# Substitutions in an antibody against a STAS domain protein

The target was a STAS domain-containing protein from Balneolaceae.

Target sequence: MNIIDTHKEGQVLSVTIHSHFNLRTKNKIESRLTPGINKLTINLINCNFIDSEGVIFLHEWLKSGNDLLLKKPPPIFFEILEILELDDLWDLENIIIN

Starting antibody Fv, numbered sequentially along each chain: VH: EVQLVQSGAEVKKPGESLKISCQAFGYDFTKYSIEWIRQMPGQGLEWIGLIYPRVLETNYNENFKGQATLSADKSSSTAYLQWSSLKASDTAMYFCARLNLYLTKRNNKAYWGQGTMVTVSS VL: DVVMTQTPLSLPVTPGEPASISCTSGQSFLASYADKLLHWYLQKPGQSPKLLIYKLSKRASGVPDRFSGSGSGTDFTLKISRVEAEDVGVYFCSQSLQFPITFGQGTKLEIK

Folding the sequences together gives this model.
């Protein structure tokens, strides 16, 4: 059973996560990030949990000057952002759609 | 400075359609959602839905699906509300707003257009 | 939908006296972050609504410290320690926990 589905088009990697967004999921996403990709679209509709490894990965992605779009993040995502003090650093209105 | 400017008041008959514009100034239109809220005379606020101009995706209040259509034009920084087959009960002030769904210490402002009064009478 | 119920709907107040507005949700906000998705707006006569209190208790920019918000679970309160004439208008609570975003019916504050 695939824990993620991916699609590459141009400079965009689109990912749907079907499980937890954790270190294992992050590693699978990274294996699909080929040279030239600078935008990551992650659909979290089927993902009801994200841990600090998932959030830190997204933070490092943004710090590297890359673009991010998150669809339907679970409520725990926002709790993790607050704990890590990232909620004021990220441009949440630009990054998230529900 | 952030500003949302709406098209002018309209008087309509039942069965007619409506298209209200909301032009954004003072920020990158693609970075924030635009929400639509209506207020019937002397009553409270009803959320109609929103649009994300970056991707043109929408979310509608179930009560208005099939009646309201939201769209946006990135090149003119303008959002639109279309309403089909108006009824007298649709008489209301219609607002566009940048409510900011993820209010934070550094981003704690909401911006509302001036409103568009729509009167539907037979 | 999350139903938001305000009391009172009409609130006549003598200038300088305190005022209190209650907002009750039909759905609990017990999760830590969810409690913070309760906001208050003020719509002055003839104007669009303006954000007054966000995330339960935080004052929006430019809002005087006589305004305070509190609550948890299903029960939320806006307090004005000393009402001034400029505070006249309709106060709405709002939840952004889930779509559709919903508002209370409004509380009309008037000077008597």
């Amino acid at each position: 059973m695939n824990i993620i589905d991916t699609h590459k088009e141009g400079q965009v990697l689109s990912v749907t996560i079907h499980s937890h967004f954790n270190l294992r999921t992050k590693n699978k996403i990274e294996s699909r990030l080929t040279p030239g990709i600078n935008k990551l679209t992650i659909n979290l509709i089927n993902c009801n949990f994200i841990d600090s490894e998932g959030v830190i990965f997204l933070h490092e992605w943004l710090k590297s000057g890359n673009d991010l779009l998150l669809k339907k993040p679970p409520p725990i995502f926002f709790e993790i952002l607050e704990i890590l003090e990232l909620d004021d650093l990220w441009d949440l209105e630009n990054i998230i759609i529900n | 400075e952030v500003q949302l400017v709406q098209s002018g008041a309209e008087v309509k008959k039942p069965g007619e359609s409506l298209k209200i514009s909301c032009q954004a100034f003072g920020y990158d239109f693609t970075k924030y959602s635009i929400e639509w809220i209506r207020q019937m005379p002397g009553q409270g606020l009803e959320w109609i839905g929103l649009i994300y101009p970056r991707v043109l995706e929408t979310n509608y209040n179930e009560n208005f699906k099939g009646q309201a259509t939201l769209s946006a034009d990135k090149s003119s920084s303008t959002a639109y509300l279309q309403w089909s087959s108006l009824k007298a009960s649709d008489t209301a002030m219609y607002f566009c707003a940048r409510l900011n769904l993820y209010l934070t210490k550094r981003n704690n402002k909401a911006y509302w257009g001036q409103g568009t009064m729509v009167t539907v009478s037979s | 939908d999350v139903v938001m119920t305000q009391t009172p709907l009409s609130l006549p107040v003598t200038p300088g006296e305190p005022a209190s507005i209650s907002c009750t949700s039909g759905q609990s906000f017990l999760a830590s972050y969810a409690d913070k998705l309760l906001h208050w707006y003020l719509q002055k006569p003839g104007q669009s609504p303006k954000l007054l209190i966000y995330k339960l208790s935080k004052r929006a920019s430019g809002v005087p410290d006589r305004f305070s918000g509190s609550g948890s679970g299903t029960d939320f309160t806006l307090k004005i320690s000393r009402v001034e004439a400029e505070d006249v208008g309709v106060y709405f609570c709002s939840q952004s926990l889930q779509f559709p975003i919903t508002f209370g019916q409004g509380t009309k504050l008037e000077i008597k």

All structures were computer models, and every binding outcome was predicted from them rather than measured.

## Trial 1: heavy K105→V and light S32→R

Heavy K105, in CDR-H3, hydrogen-bonded through its backbone to target D88, while light S32, in CDR-L1, grazed target E79. For predicted binding, substituting valine and arginine was highly detrimental. The variant could not be placed reliably on the target, which left the cause unclear. The starting design remained the reference.

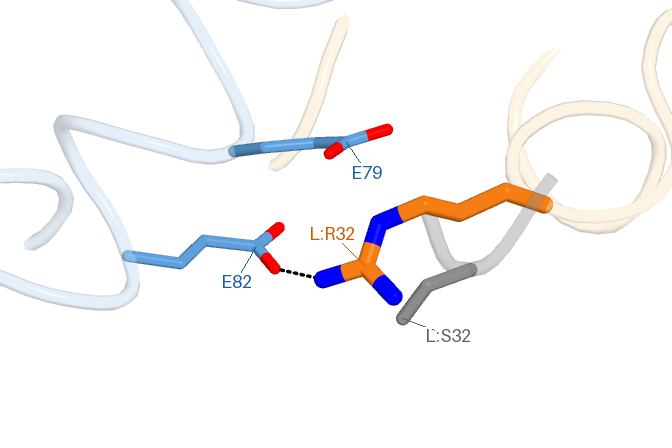
Light S32→R near target E79 and E82, with the old side chain gray, the new one orange and target residues blue. In every panel, a dashed line is a polar contact in that particular model; the text follows the consensus of the predictions, so the two can differ.

## Trial 2: light A31→K

Light A31, in CDR-L1, had no consistent contact with the target. Following its substitution by lysine, the target was predicted to be bound far worse than by the reference. No dependable arrangement of the complex emerged to explain the loss, and alanine stayed.

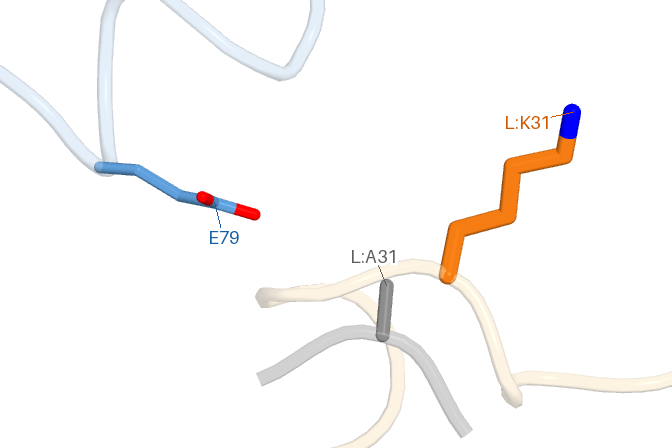
Light A31→K beside target E79.

## Trial 3: heavy R106→Y

Heavy R106, in CDR-H3, lay against target loop residue D88 and shared hydrogen bonds with it. When its binding was modeled, the tyrosine variant bound less strongly than the reference and was dropped. Its position was uncertain, but removing a positive charge beside an acidic loop may have hurt.

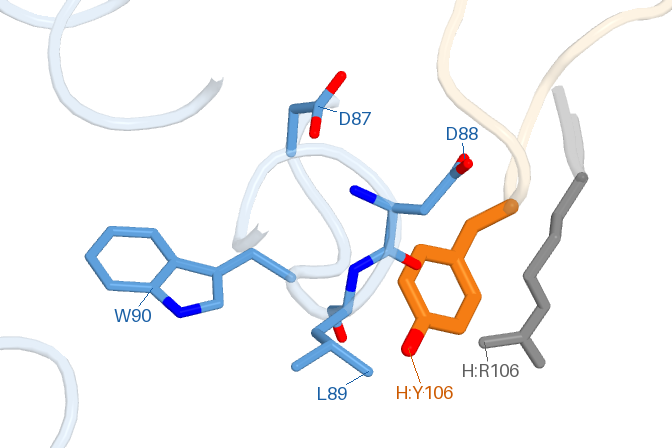
Heavy R106→Y, overlaid on the earlier design's pose, with target D87, D88, L89 and W90.

## Trial 4: heavy S33→Y, Y52→S and N59→I, and light K36→I

Heavy S33, in CDR-H1, brushed target E93. In CDR-H2, Y52 rested on target I97, and both Y52 and N59 hydrogen-bonded to the backbone of target N98. Light K36 formed a salt bridge with target E82.

Together, the substitutions were expected to weaken binding greatly, and none was kept. The modeled complex was unreliable. Several polar groups had been removed at once, so no single change could be blamed.

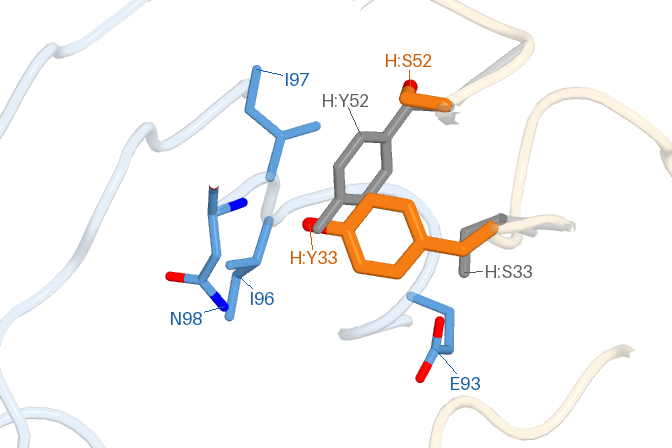
Heavy S33→Y and Y52→S, overlaid on the earlier design's pose, with target E93, I96, I97 and N98.

## Trial 5: heavy R106→E and light F99→Y

Heavy R106 engaged target D88, and light F99, in CDR-L3, leaned on target N98. For computed binding, this pair was highly detrimental and was discarded. No trustworthy placement emerged. Glutamate could have repelled the target's acidic loop, although the light-chain substitution may also have contributed.

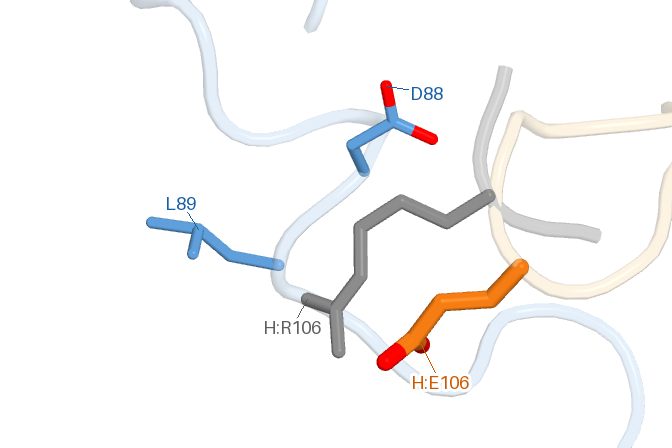
Heavy R106→E, overlaid on the earlier design's pose, with target D88 and L89.

## Trial 6: light L37→R

Light L37, in CDR-L1, made no lasting target contact. Following L37→R, the target was predicted to be bound about as well as by the reference, which stayed unchanged. Light K36 settled against target E82, but the arginine only skimmed target F78, apparently adding little.

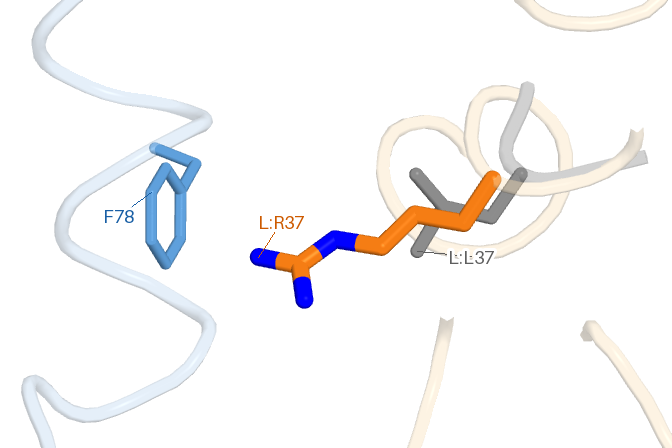
Light L37→R beside target F78.

## Trial 7: heavy R54→F

Heavy R54, in CDR-H2, formed a salt bridge with target D67, hydrogen-bonded to the target backbone at L68 and N94, and lay on L69, near the like-charged K39. In the binding prediction, the phenylalanine variant bound far less strongly than the reference, so arginine stayed. The variant had no convincing placement, plausibly because a nonpolar ring could supply neither the charge nor the hydrogen bonds.

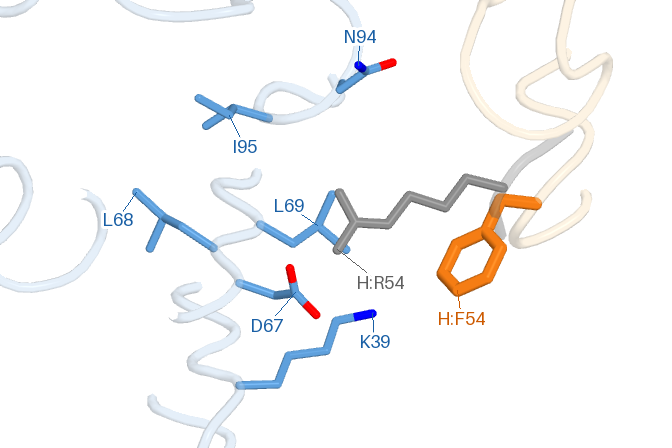
Heavy R54→F among target K39, D67, L68, L69, N94 and I95.

## Trial 8: heavy K105→P

Heavy K105 reached target D88 through a backbone hydrogen bond. K105→P was expected to improve binding, and the variant became the reference.

Proline, which has no backbone NH, packed against D88 instead. Neighboring heavy R106 gained a salt bridge to that aspartate, while heavy N100 eased away from target E93. The ring may have held CDR-H3 in a favorable shape, something the valine in trial 1 could not do in the same way.

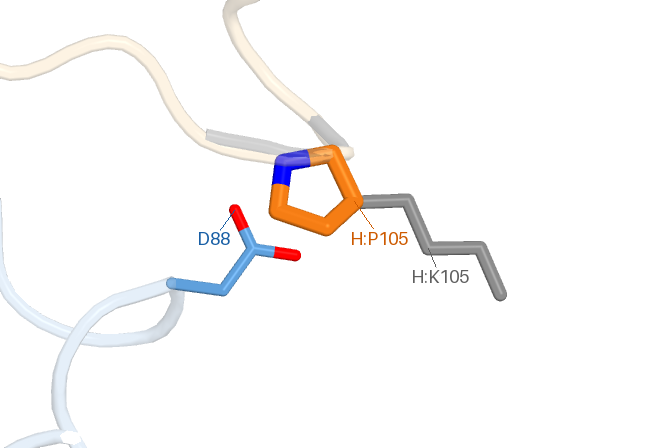
Heavy K105→P beside target D88.

## Trial 9: heavy L103→A and light L37→R

Neither heavy L103, in CDR-H3, nor light L37 touched the target consistently. For predicted binding, the two substitutions were beneficial, and both entered the reference.

Alanine only grazed target D88, and arginine target F78. Elsewhere, hydrogen bonds appeared from heavy Y32 to target D91 and from light S32 to target E82, and light K55 formed a salt bridge with target D88. Heavy K31 lost its bonds to target D91 and N94. The benefit therefore looked indirect, perhaps a resettling of the loops. L37→R had been neutral on an earlier reference, but L103→A was not tested alone.

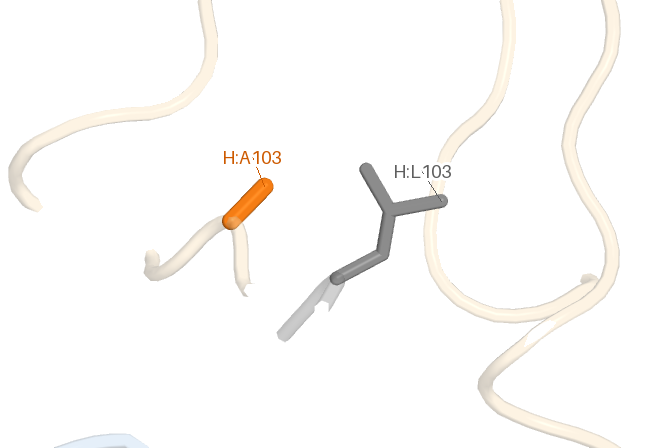
Heavy L103→A, with no target residue near enough to be drawn.

## Trial 10: heavy L101→F

Heavy L101, in CDR-H3, hydrogen-bonded through its backbone to target E93. Following L101→F, the target was expected to be bound about as well as by the reference, and leucine stayed. Phenylalanine kept the same bond, suggesting that the main chain mattered more here than the side chain.

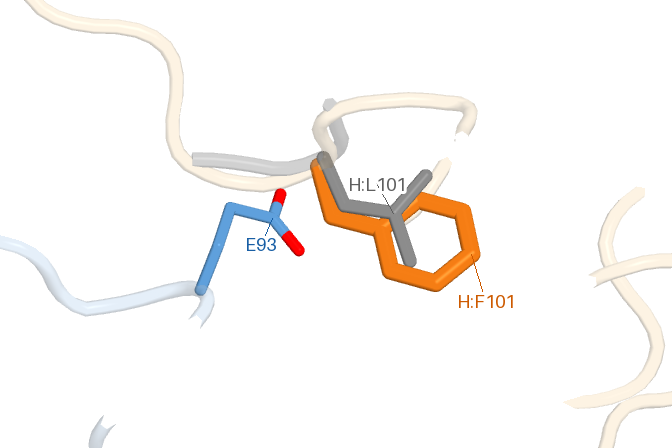
Heavy L101→F beside target E93.

## Trial 11: heavy R54→Q and light S32→V

Heavy R54 contacted target D67, L69 and N94, while light S32 hydrogen-bonded to target E82. Assessed computationally, the double variant bound less strongly than the reference and was set aside.

Glutamine hydrogen-bonded to target K39 but lacked the salt bridge to D67. Valine rested on target E79, with no hydroxyl to offer E82. Either lost polar interaction could have accounted for the decline.

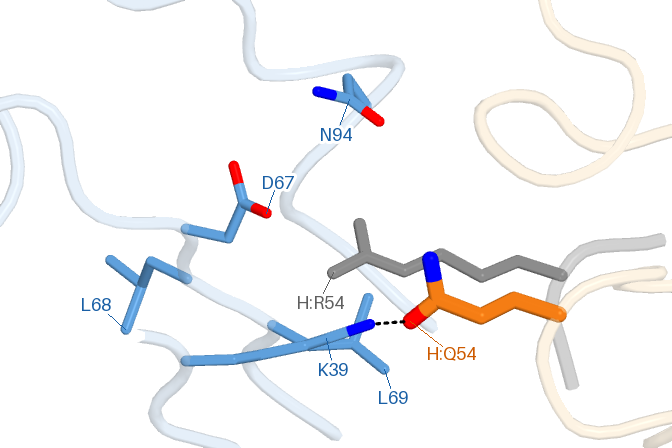
Heavy R54→Q among target K39, D67, L68, L69 and N94.

## Trial 12: heavy L101→Y and P105→L, and light S32→Y and Y33→W

Heavy L101 bonded to target E93, and heavy P105 lay against target D88. Light S32 bonded to target E82, while light Y33 covered target P75, F78 and E79. These substitutions were expected to weaken binding sharply, so the reference stood.

Heavy Y101 and L105 made backbone hydrogen bonds to target E93 and D88, respectively. Light Y32 spread over target P75, I76 and E79, and light W33 over E79 and E82. However, light K36 lost its salt bridge to target E82, as did light K55 to target D88. Bulkier rings, the loss of proline or both may have disturbed those charge pairs.

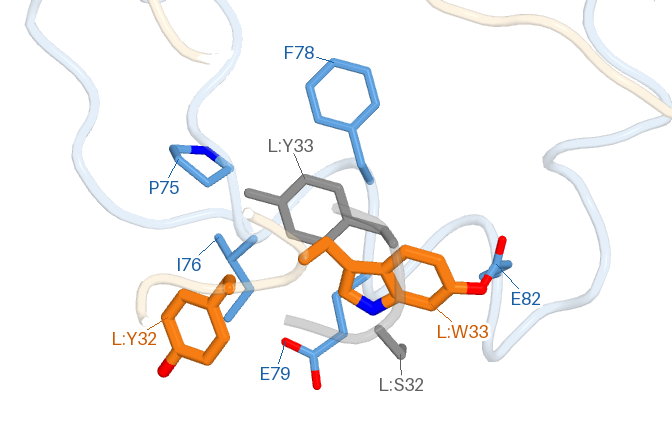
Light Y33→W and S32→Y with target P75, I76, F78, E79 and E82.

## Trial 13: heavy N59→I

Heavy N59 hydrogen-bonded to the backbone of target N98. For modeled binding, N59→I was essentially neutral, and it was not carried forward. Isoleucine rested against N98, and heavy Y52 gained a hydrogen bond to the same residue, which may have offset the lost one.

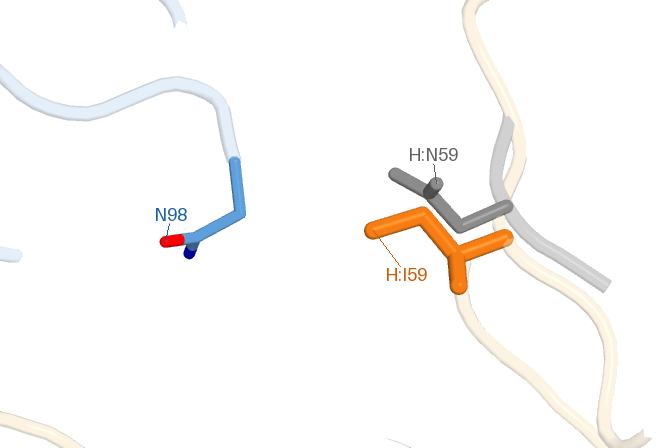
Heavy N59→I beside target N98.

## Trial 14: light K36→H

Light K36, in CDR-L1, formed salt bridges with target E82 and D87. Following K36→H, the target was predicted to be bound worse than by the reference, so lysine stayed.

Histidine scarcely reached E82. The links from light S32 to target E82 and light K55 to target D88 also disappeared, while heavy-chain hydrogen bonds shifted. Being shorter and mostly uncharged, histidine was probably a poor substitute between these acidic residues.

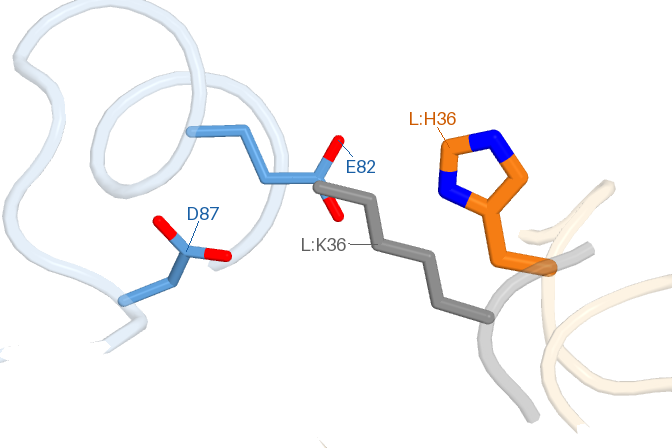
Light K36→H with target E82 and D87.

## Trial 15: heavy R106→L and light S32→F

Heavy R106 now hydrogen-bonded to the backbone of target L89, and light S32 to target E82. When binding was computed, this variant held the target less strongly than the reference and was dropped.

Leucine found no stable contact, while phenylalanine lay across target E79 and E82 without serine's hydrogen bond. Light Y33 also came away from target E79. Both substitutions put nonpolar groups where hydrogen bonds had been, so either may have been costly.

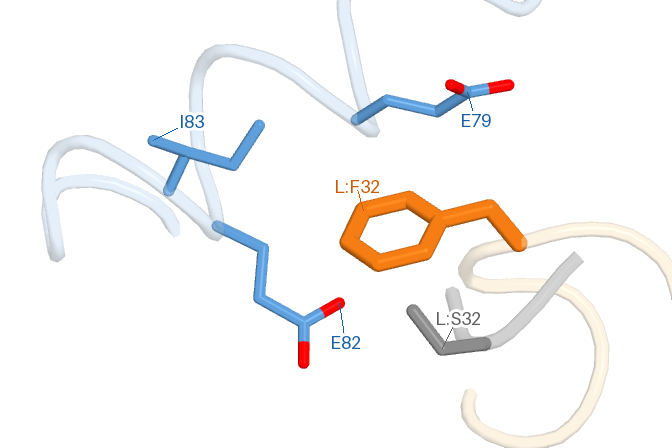
Light S32→F with target E79, E82 and I83.

## Trial 16: heavy R54→Y and Y102→H

Heavy R54 paired with target D67. Heavy Y102, in CDR-H3, nestled among target F78, L92, E93 and I96, with hydrogen bonds to E93 and N98. The substitutions were expected to weaken binding severely, and neither was kept.

Heavy Y54 contacted target K39 and L69 but offered no salt bridge to D67. Heavy H102 retained the contacts with target F78, L92 and E93 but lost I96 and N98. The result matched the other replacements of R54, though the smaller ring at 102 may have shared the blame.

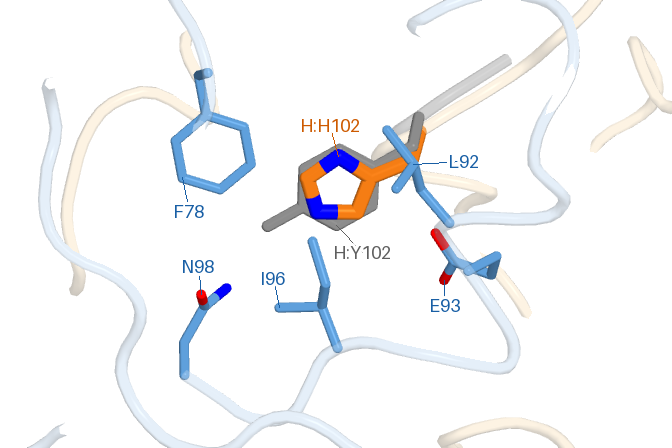
Heavy Y102→H among target F78, L92, E93, I96 and N98.

## Trial 17: heavy N100→V

Heavy N100, in CDR-H3, made only glancing contact with target E93. For predicted binding, N100→V was beneficial, and the variant became the reference.

Valine's contact was just as slight. However, heavy A103 gained a backbone hydrogen bond to target E93, and heavy N107 bonded to target D91. Links from heavy R54 to target N94 and light K55 to target D87 were lost. The branched side chain may have helped by shaping the loop.

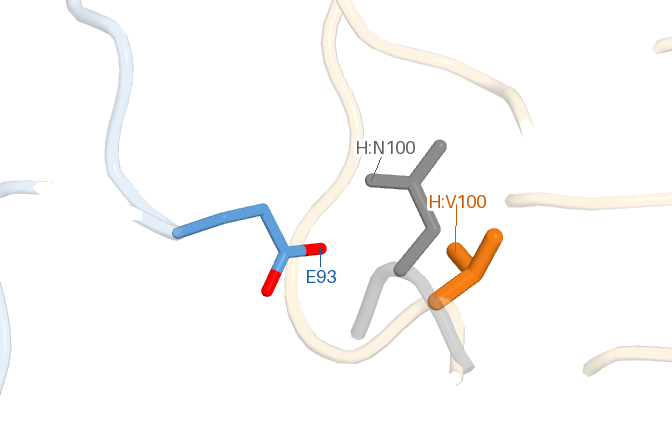
Heavy N100→V beside target E93.

## Trial 18: heavy Y32→H and P53→I, and light A31→K and D35→L

Heavy Y32, in CDR-H1, lay against target D91, E93 and N94 and hydrogen-bonded to D91. Heavy P53, in CDR-H2, and light A31 and D35, in CDR-L1, had no persistent target contacts. Following these substitutions, the target was predicted to be bound better than by the reference, and all four were kept.

Light K31 formed a salt bridge with target E79, heavy H32 touched only target E93, and heavy I53 and light L35 made no regular contact. Heavy R54 and R106 gained hydrogen bonds to the target backbone, while the bonds gained in trial 17 disappeared. The new salt bridge may have helped, but A31→K alone had fared far worse in trial 2, so any benefit probably depended on the surrounding substitutions.

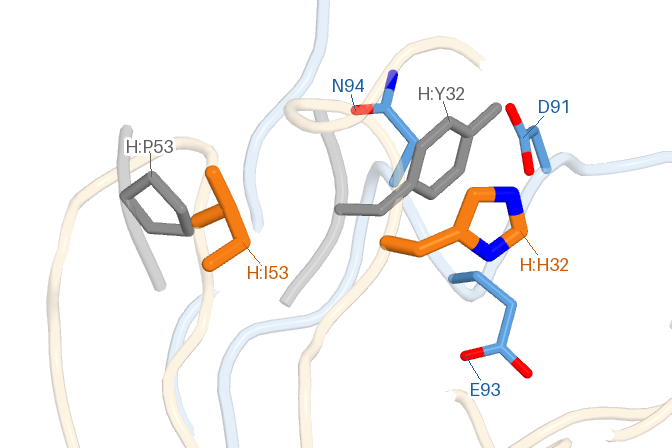
Heavy Y32→H and P53→I with target D91, E93 and N94.

## The final design

The trial 18 variant was the best overall, with far better predicted binding than the start and a confidently modeled interface. It carried heavy Y32→H, P53→I, N100→V, L103→A and K105→P, plus light A31→K, D35→L and L37→R.

Final sequence: VH: EVQLVQSGAEVKKPGESLKISCQAFGYDFTKHSIEWIRQMPGQGLEWIGLIYIRVLETNYNENFKGQATLSADKSSSTAYLQWSSLKASDTAMYFCARLVLYATPRNNKAYWGQGTMVTVSS VL: DVVMTQTPLSLPVTPGEPASISCTSGQSFLKSYALKRLHWYLQKPGQSPKLLIYKLSKRASGVPDRFSGSGSGTDFTLKISRVEAEDVGVYFCSQSLQFPITFGQGTKLEIK

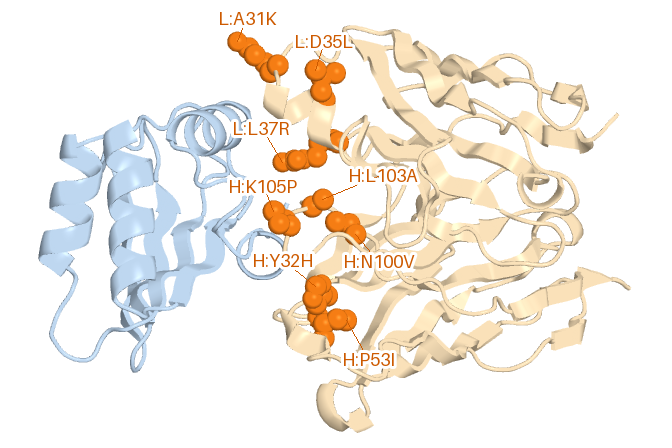
The whole final complex, with the target pale blue, the binder pale orange and side chains that differ from the start as orange spheres.

## What this target wants from a binder

The predictions favored long, positively charged side chains facing the target's acidic residues: heavy R54 at D67, light K36 at E82 and D87, and heavy R106 and light K55 at the D88 loop. Light S32 supplied a small hydrogen-bond donor for target E82, while heavy E57 paired with the basic target K71.

Aromatic side chains provided much of the modeled packing, with heavy Y102 among target F78, L92 and I96, heavy Y52 on target I97, and light Y33 on target F78 and E79. Within CDR-H3, the predictions preferred proline at 105 and valine at 100, each beneficial as a single substitution, probably through loop shape. Heavy 101 tolerated phenylalanine, and heavy 59 isoleucine.

The predictions disfavored every variant that replaced heavy R54, heavy R106, light K36 or light S32, although S32 was never changed alone. Above all, they argued against giving up a salt bridge to this acidic surface in exchange for uncharged bulk.